# Stepwise mutation of a minibinder against 3-oxoacyl-ACP synthase

The target was 3-oxoacyl-ACP synthase from Bacteroidia.

Target sequence: METVRYLSIKDNAVLCDGKEVLYLPGEDFPSFAKTLYKESGAEYPKFYKMSDMCKLGFLAAEFLLKDLDEVKVADPDQKALVLGCRASSLHADIEYSRTMNDIPSPALFVYTLANIVSGEIAIRHCFRGEELMLVQDGPESREHENYLKVLMAEGKTKFCISGFVDYDENGKYIAELSLIKKK

Starting minibinder: GLSKDEDRIIVTVHSPEGHLTPERVAERRARAPRLLEEFIRAEGSDPAEAEWESNPFDITATFRKR

Co-folded model of the target and the binder:
């Protein structure tokens, strides 16, 4: 498998393949995200109603896929998502589930916000292949890489957005996404 | 891991409503256990020891890494 592009959003900066695309020092995330949305050229009014974590993932995908016509025209069933997030980012969802007094497994509720992020990217860019979510401590995860290898070896996936999207309770955020192509 | 258990791996195959047909949702859900079992074995673990949970949208496997 081949990495076509790598996109990073953190610390008020957008980097593409290690090169700075945009840097807005001193901006809070809402202001930074608004500027990124304008710079992306997207016209997607639903963006303004997204949570900050969802805005982060949406914007990372917009910049990752910009001008990649091969991905745009690819069969939607061959385009997959493999995203990770921290468990701590979803703590409030676990507490909410317990207050509903049902006895669901914590695993069933860990991914509520991350599933929304994955779903918005999938709808926006016509990714109708597999969608996998993992709990991981940061952008680097051996388990994530192993799942990606299993998925790409299966033979149905041609393109995959693989990466990490997280927005913690203190407003610290990171999105690191790779576009992976099957050889 | 989930909050405190760092030796556990939690992985979910998500089948979102809204852009998949019911047939495609069913196909994904039918394939998900096999794909997740291949992943569990790739991590050196035994699928028979994994905890499995599901709801209408998600199939989740939780297992210990080796």
């Amino acid at each position: 498998m081949e990495t076509v592009r790598y996109l990073s959003i953190k610390d008020n900066a957008v980097l593409c393949d290690g090169k700075e695309v945009l840097y807005l020092p001193g901006e809070d995330f809402p202001s930074f995200a608004k500027t990124l949305y304008k710079e992306s050229g997207a016209e997607y009014p639903k963006f303004y109603k997204m949570s900050d974590m969802c805005k982060l993932g949406f914007l990372a995908a917009e910049f990752l896929l910009k001008d990649l016509d091969e991905v745009k025209v690819a069969d939607p069933d061959q385009k997959a998502l493999v995203l990770g997030c921290r468990a701590s980012s979803l703590h409030a969802d676990i507490e909410y589930s317990r207050t509903m007094n049902d006895i669901p497994s914590p695993a069933l509720f860990v991914y509520t916000l991350a599933n929304i992020v994955s779903g918005e990217i999938a709808i926006r860019h016509c990714f109708r292949g597999e969608e996998l979510m993992l709990v991981q401590d940061g952008p680097e995860s051996r388990e994530h890489e192993n799942y990606l290898k299993v998925l790409m070896a299966e033979g149905k996936t041609k393109f995959c957005i693989s990466g990490f999207v997280d927005y913690d309770e203190n407003g610290k955020y990171i999105a690191e996404l790779s576009l992976i192509k099957k050889k | 891991g989930l909050s405190k258990d760092e030796d556990r791996i939690i992985v979910t195959v998500h089948s979102p409503e809204g852009h998949l047909t019911p047939e495609r949702v069913a196909e994904r859900r039918a394939r998900a256990p096999r794909l997740l079992e291949e992943f569990i074995r790739a991590e050196g673990s035994d699928p028979a020891e994994a905890e499995w949970e599901s709801n209408p949208f998600d199939i989740t496997a939780t297992f210990r890494k080796r």

All structures were modelled, and whether a mutation strengthened, weakened or maintained binding was decided by computation rather than measurement.

## The binder's loops and helix

The first step combined P16R and R31W, and gave a large predicted loss. In the starting design, Pro16 in a loop rested against the target's Glu131, while Arg31 on the helix formed a salt bridge with target Glu130. Tryptophan cannot supply that charge, and replacing proline loosens a loop, so either mutation could have been responsible. The variant could not be placed reliably on the target, and the starting design remained the reference, the best design so far.

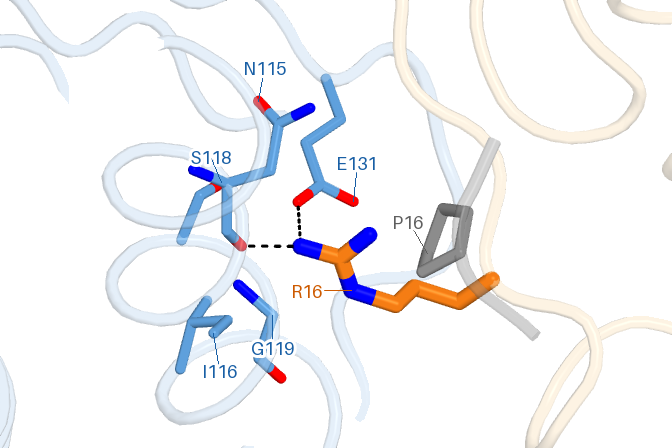
P16R near target Asn115, Ile116 and Glu131, with the old side chain in gray, the new one in orange and target residues in blue. The close-ups each come from a single predicted structure, whose polar contacts are dashed; only those that persist from model to model count as bonds in the text.

H14R left predicted affinity about the same. The binder's His14 lay against target Asn115 and Glu131, with a backbone hydrogen bond to the latter. Arginine kept all this and added a salt bridge to Glu131, a hydrogen bond to the Asn115 backbone and contact with target Met133. The cost of ordering and desolvating a long, charged side chain may have cancelled those additions. The mutation was not kept.

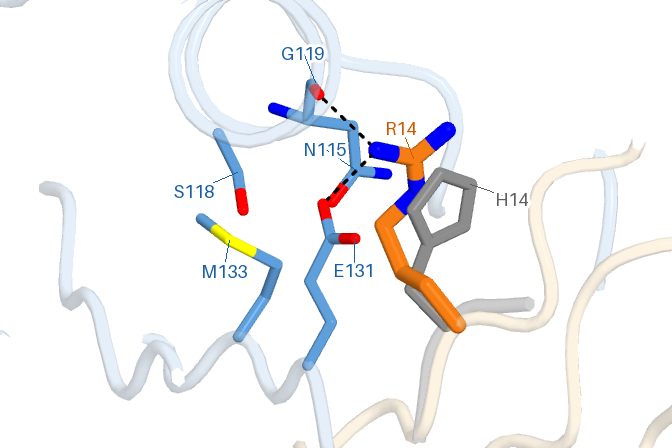
H14R beside target Asn115, Glu131 and Met133.

With R28H and F39R together, predicted affinity was much lower. The binder's Arg28 had hydrogen-bonded to the backbone of target Arg128 and Gly129 and paired with Glu131. Further along the helix, Phe39 had sat among target Leu134, Glu143, Asn146 and Tyr147. Histidine is shorter than arginine and mostly neutral, while arginine at 39 brings charge to a partly nonpolar surface. No dependable binding mode emerged, and the pair was dropped.

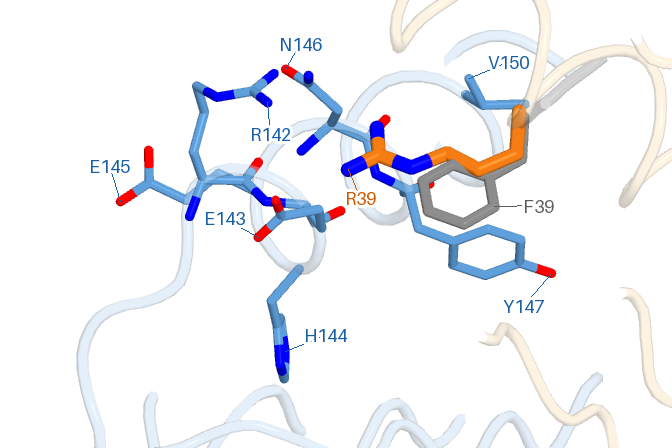
F39R, with the variant overlaid on the reference pose, near target Glu143, Asn146, Tyr147 and Val150.

R28M on its own produced a predicted loss and was discarded. The model could not settle on a placement, so the methionine's contacts were unknown. Methionine retains much of arginine's length but lacks the guanidinium group, which suggests that the charge and hydrogen bonds offered to target Glu131 and the nearby backbone were what mattered.

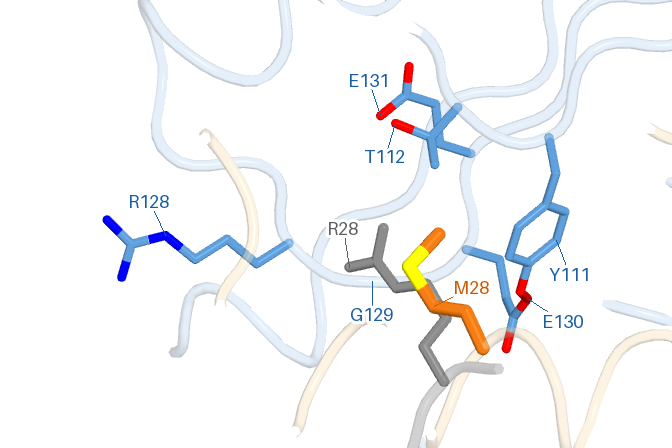
R28M with target Arg128, Gly129, Glu130 and Glu131.

The next step paired H14R with P47F, for a large predicted loss that left the reference unchanged. The binder's His14 had touched target Asn115 and Glu131, but Pro47 had no consistent target contact, and the variant's position was uncertain. Since H14R alone had been neutral, suspicion fell on P47F or the combination. Proline may help shape the binder's own loop, though the contacts did not explain the result.

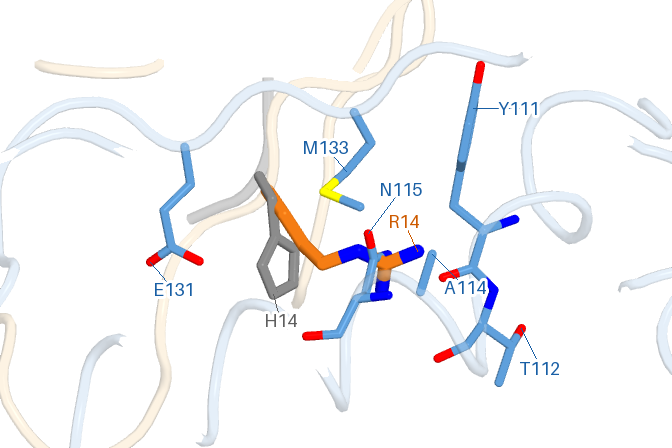
H14R, with the variant overlaid on the reference pose, beside target Asn115, Glu131 and Met133.

## The paired strand and the helix face beside it

T12I brought a predicted gain and became the reference. Thr12, on the binder's first strand, had made a backbone hydrogen bond with target Met133, whereas isoleucine only grazed target Asn115 and Glu131. Elsewhere, binder Leu35 met target Glu154, and binder Pro16 left Glu131. These contacts offered no clear explanation. Isoleucine keeps threonine's strand-favoring branched shape without the hydroxyl, which may suit the neighborhood of a methionine.

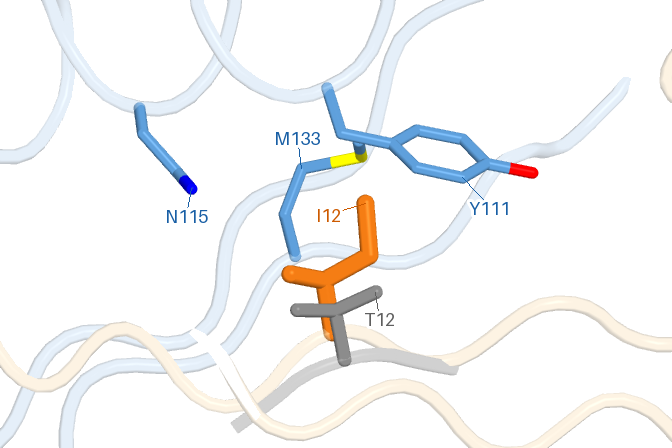
T12I near target Tyr111, Asn115 and Met133.

Predicted affinity was lower with L36F, so leucine stayed. On the binder's helix, Leu36 had made only glancing contact with target Leu132 and Tyr147, and the phenylalanine variant had no well-defined position. Light contact does not always mean spare room: a rigid ring may have crowded the interface or the binder's own core.

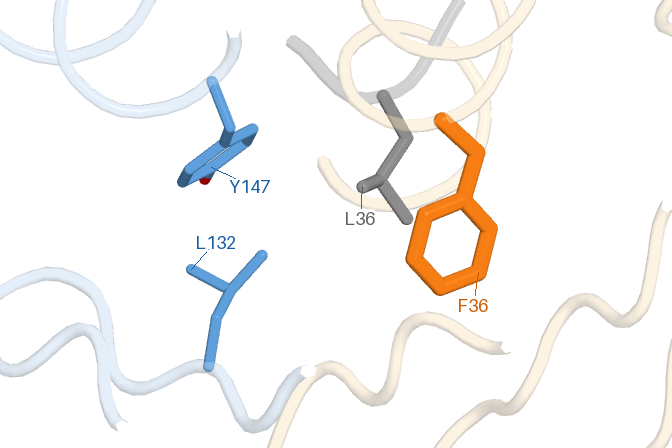
L36F with target Leu132 and Tyr147.

K4H plus I9L made no appreciable difference to predicted affinity. Neither residue at binder position 4 engaged the target consistently. Leu9 reached target Leu134 and Tyr147, where Ile9 had lacked a steady partner in this reference. The binder also shifted, with its Glu17 meeting target Ile123 and its Phe39 trading target Glu143 for Leu132, while its Leu20 and Leu35 lost contacts. The changes apparently balanced, and neither mutation was retained.

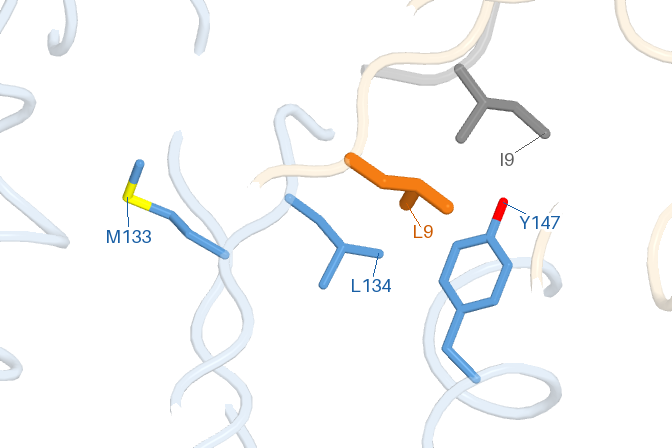
I9L near target Met133, Leu134 and Tyr147, with the old binder overlaid on the new pose.

V11I gave a large predicted gain and was carried forward. Both valine and isoleucine leaned on target Leu132, but the binder shifted. Its Asp7 now touched target Glu143 and Tyr147 and hydrogen-bonded to the tyrosine, and its Arg31 no longer sat near the like charge of target Lys156. Contacts with target Arg128 and Glu154, from binder Leu20 and Leu35, were lost. The benefit may have come from this reseating more than from the extra carbon's own packing.

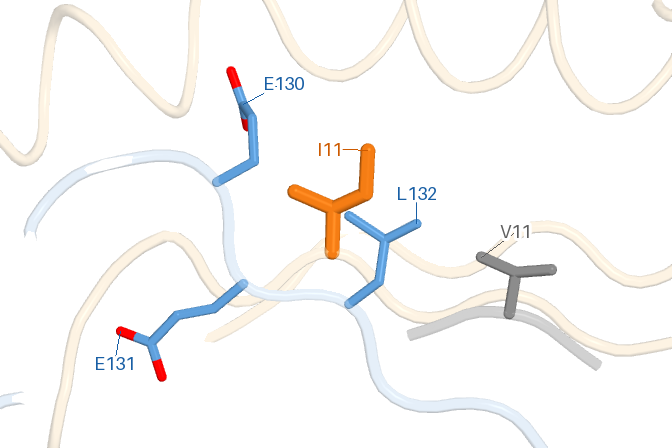
V11I beside target Glu130, Glu131 and Leu132, with the old binder overlaid on the new pose.

Predicted affinity was higher with F39L and E43Q, and both entered the reference. The binder's Phe39 had contacted target Leu132, Tyr147, Val150 and Leu151. The smaller leucine kept Tyr147 and Val150, while binder Ile9 picked up Leu132. At position 43, glutamine gave up a salt bridge with target Arg142 but kept the hydrogen bond to Asn146 and removed a negative charge beside Glu143. Relief of that repulsion is a plausible reason, though neither mutation was tested alone.

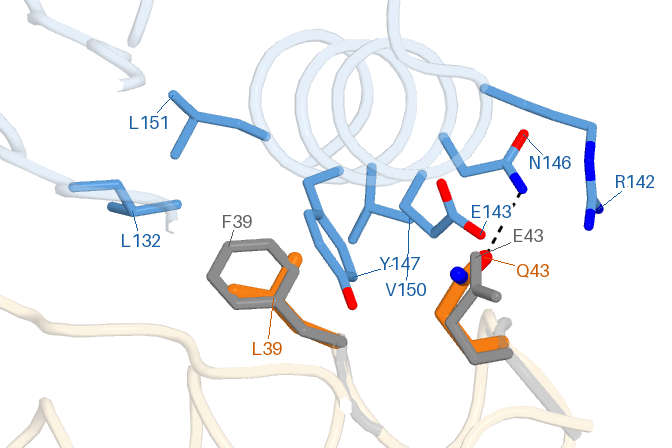
F39L and E43Q among target Arg142, Glu143, Asn146, Tyr147 and Val150.

H19F with Q43M left predicted affinity essentially unchanged and was not adopted. In the binder's loop, His19 had touched target Ile123, and phenylalanine spread further across Ala122, Cys126, Phe127 and Arg128. Binder Met43 stayed against target Glu143, Asn146 and Tyr147 but lost the hydrogen bond, and binder Asp7 came near the like-charged Glu143. Broader packing may have offset the polar costs, or both mutations may have mattered little.

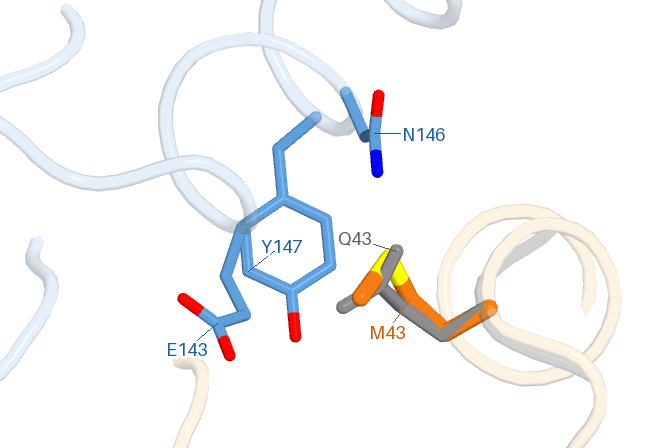
Q43M with target Glu143, Asn146 and Tyr147.

## The helix arginines, the first strand and the adjoining loop

R28I caused a large predicted loss and was rejected. The binder's Arg28 had still held the backbone of target Arg128 and Gly129 and the carboxylate of Glu131. Isoleucine's side chain can do neither, and it ended up against target Thr112 in a different binding mode. The arginine therefore seemed to help set the orientation of the whole binder.

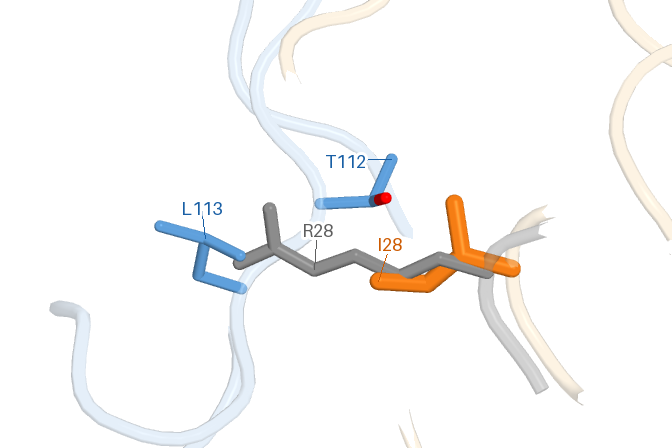
R28I near target Thr112 and Leu113, with the old binder overlaid on the new pose.

After R24A and R31E, predicted affinity was far lower, and the reference stood. These binder arginines had formed salt bridges with target Asp77 and Glu130, respectively. Neither replacement kept a regular contact, and the binder sat differently on the target. Alanine removes one attraction, while glutamate would turn the other into repulsion in the original pose. Their shares of the loss could not be separated.

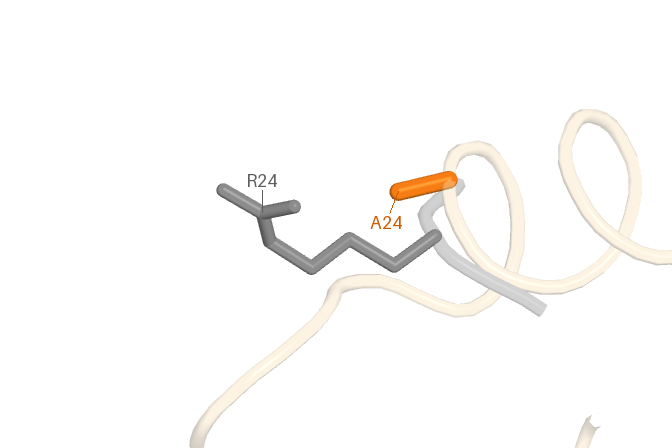
R24A, with the old binder overlaid on the new pose and no target residue near enough to draw.

D7Y was about neutral for predicted affinity and was set aside. The binder's Asp7 had touched and hydrogen-bonded to target Tyr147, and tyrosine made the same kinds of contact with target Glu143 instead. Binder Arg8 gained a backbone hydrogen bond with target Val135, among other additions, but binder Lys65 lost its salt bridge to Glu143. It looked like an even exchange.

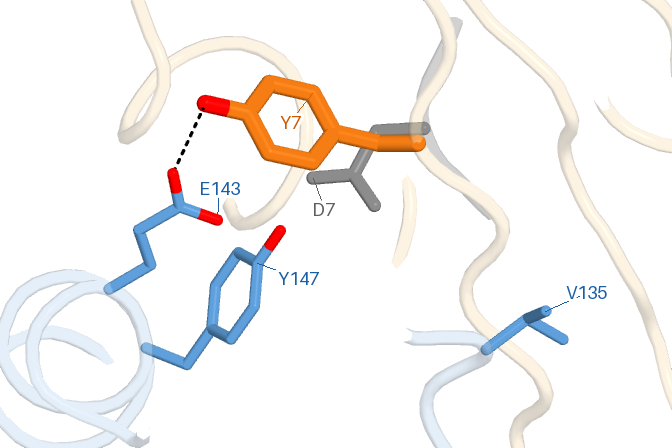
D7Y beside target Val135, Glu143 and Tyr147.

R28M, now made in the current reference, resulted in a large predicted loss. The salt bridge to target Glu131 and the hydrogen bonds to the target backbone disappeared, and methionine lay against target Leu113 in another binding mode. As with isoleucine, nonpolar contact apparently could not replace a directional, charged interaction. The binder kept Arg28.

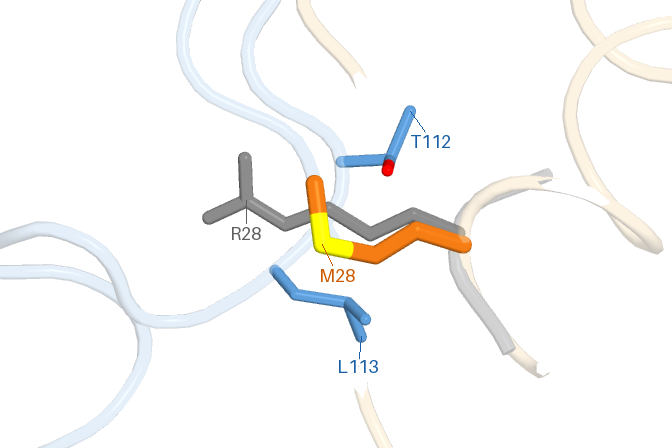
R28M near target Thr112 and Leu113, with the old binder overlaid on the new pose.

A step combining D7Y, I11V, E17R and P56D yielded a predicted gain and became the reference. The binder's Glu17 had paired with target Lys46 while sitting near the like-charged Glu120. Arginine reversed that arrangement, bridging to Glu120 and lying along it and target Ile123, at the price of proximity to Lys46. Binder Tyr7 exchanged target Tyr147 for Glu143, Val11 still touched target Leu132, and position 56 had no steady contact before or after.

The charge reversal is an attractive explanation, but it was never isolated. The return to valine also showed that Ile11 was dispensable in this combination, despite its earlier benefit.

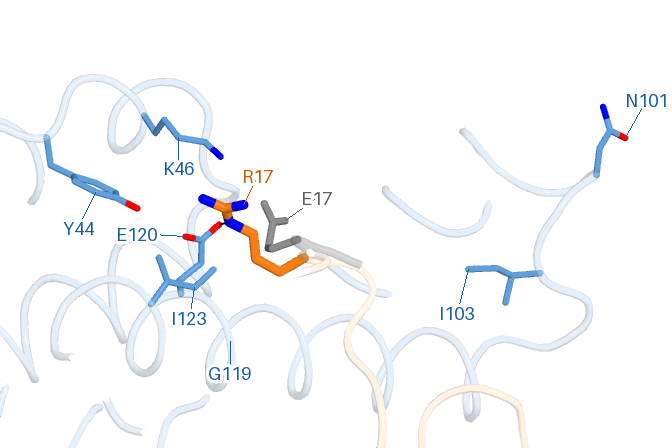
E17R among target Lys46, Gly119, Glu120 and Ile123.

R17P together with Q43E made predicted affinity much lower, and both were dropped. Proline lost the arginine's contacts with target Glu120 and Ile123. The binder's Gln43 had hydrogen-bonded to target Asn146, Tyr147 and the backbone of Glu143; glutamate replaced these with a salt bridge to target Arg142 and a like-charge approach to Glu143. The binder shifted, and its strand residues 9, 11 and 12 lost nonpolar contacts. Either mutation could have started that disruption.

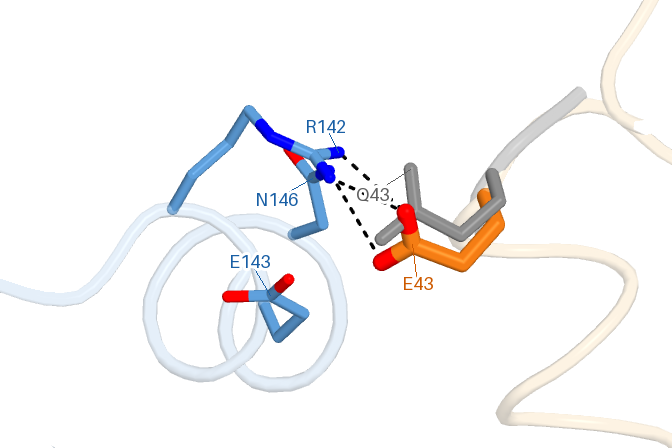
Q43E near target Arg142, Glu143 and Asn146, with the old binder overlaid on the new pose.

I9R led to a large predicted loss and was not kept. The binder's Ile9 had nestled against target Leu134 and Tyr147, and the arginine variant could not be positioned with any certainty. A long, charged side chain was probably a poor match for this nonpolar site, where leucine had been tolerated in an earlier pair.

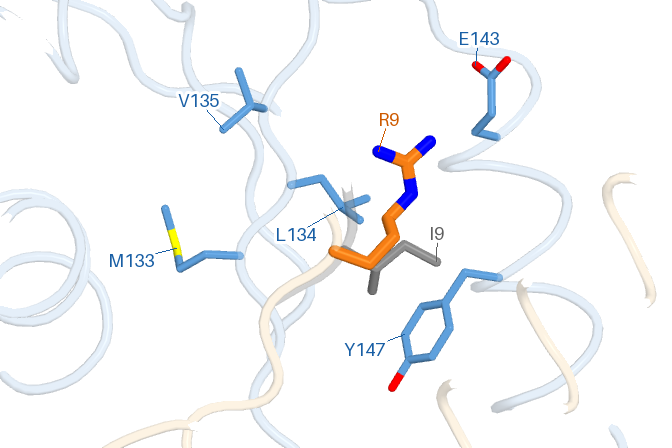
I9R with target Leu134, Glu143 and Tyr147.

## The interface as a whole

The best design overall carried D7Y, T12I, E17R, F39L, E43Q and P56D. Its predicted affinity was far higher than that of the start, and its interface was modelled with confidence.

Final sequence: GLSKDEYRIIVIVHSPRGHLTPERVAERRARAPRLLEELIRAQGSDPAEAEWESNDFDITATFRKR

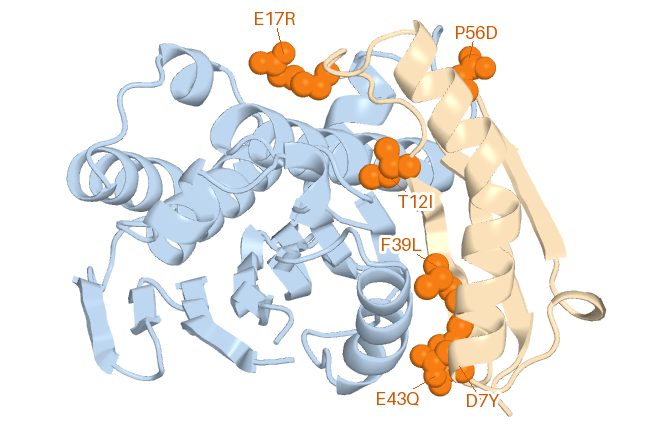
The final complex, with the target in pale blue, the binder in pale orange and side chains that differ from the start as orange spheres.

The predictions favored a binder strand paired with the target's strand from Glu131 to Val135. In the final model, binder Arg8, Ile10 and Ile12 made backbone hydrogen bonds with target Val135, Met133 and Glu131, roles initially held by binder positions 10, 12 and 14. Branched, nonpolar side chains suited this stretch: Ile9 against target Leu134 and Tyr147, valine or isoleucine at 11 against target Leu132, and Ile12 against target Met133.

On the helix, the best-supported requirement was Arg28, facing target Glu131 and the backbone around Gly129. Evidence from combined mutations also favored Arg24 and Arg31 opposite target Asp77 and Glu130, leucine at 39 against target Tyr147 and Val150, and a neutral residue such as glutamine at 43 beside target Glu143. The same kind of evidence supported the loop's Arg17 near target Glu120.

The predictions argued against removing the helix arginines, putting arginine into the packing sites at binder position 9 and possibly 39, and enlarging Leu36 to phenylalanine. The binder's Pro47 was probably best left alone too. Extra contacts from loop positions 14 and 19 brought no evident predicted gain, so the favored binder was one that preserved the nonpolar paired strand and the charge matching around it.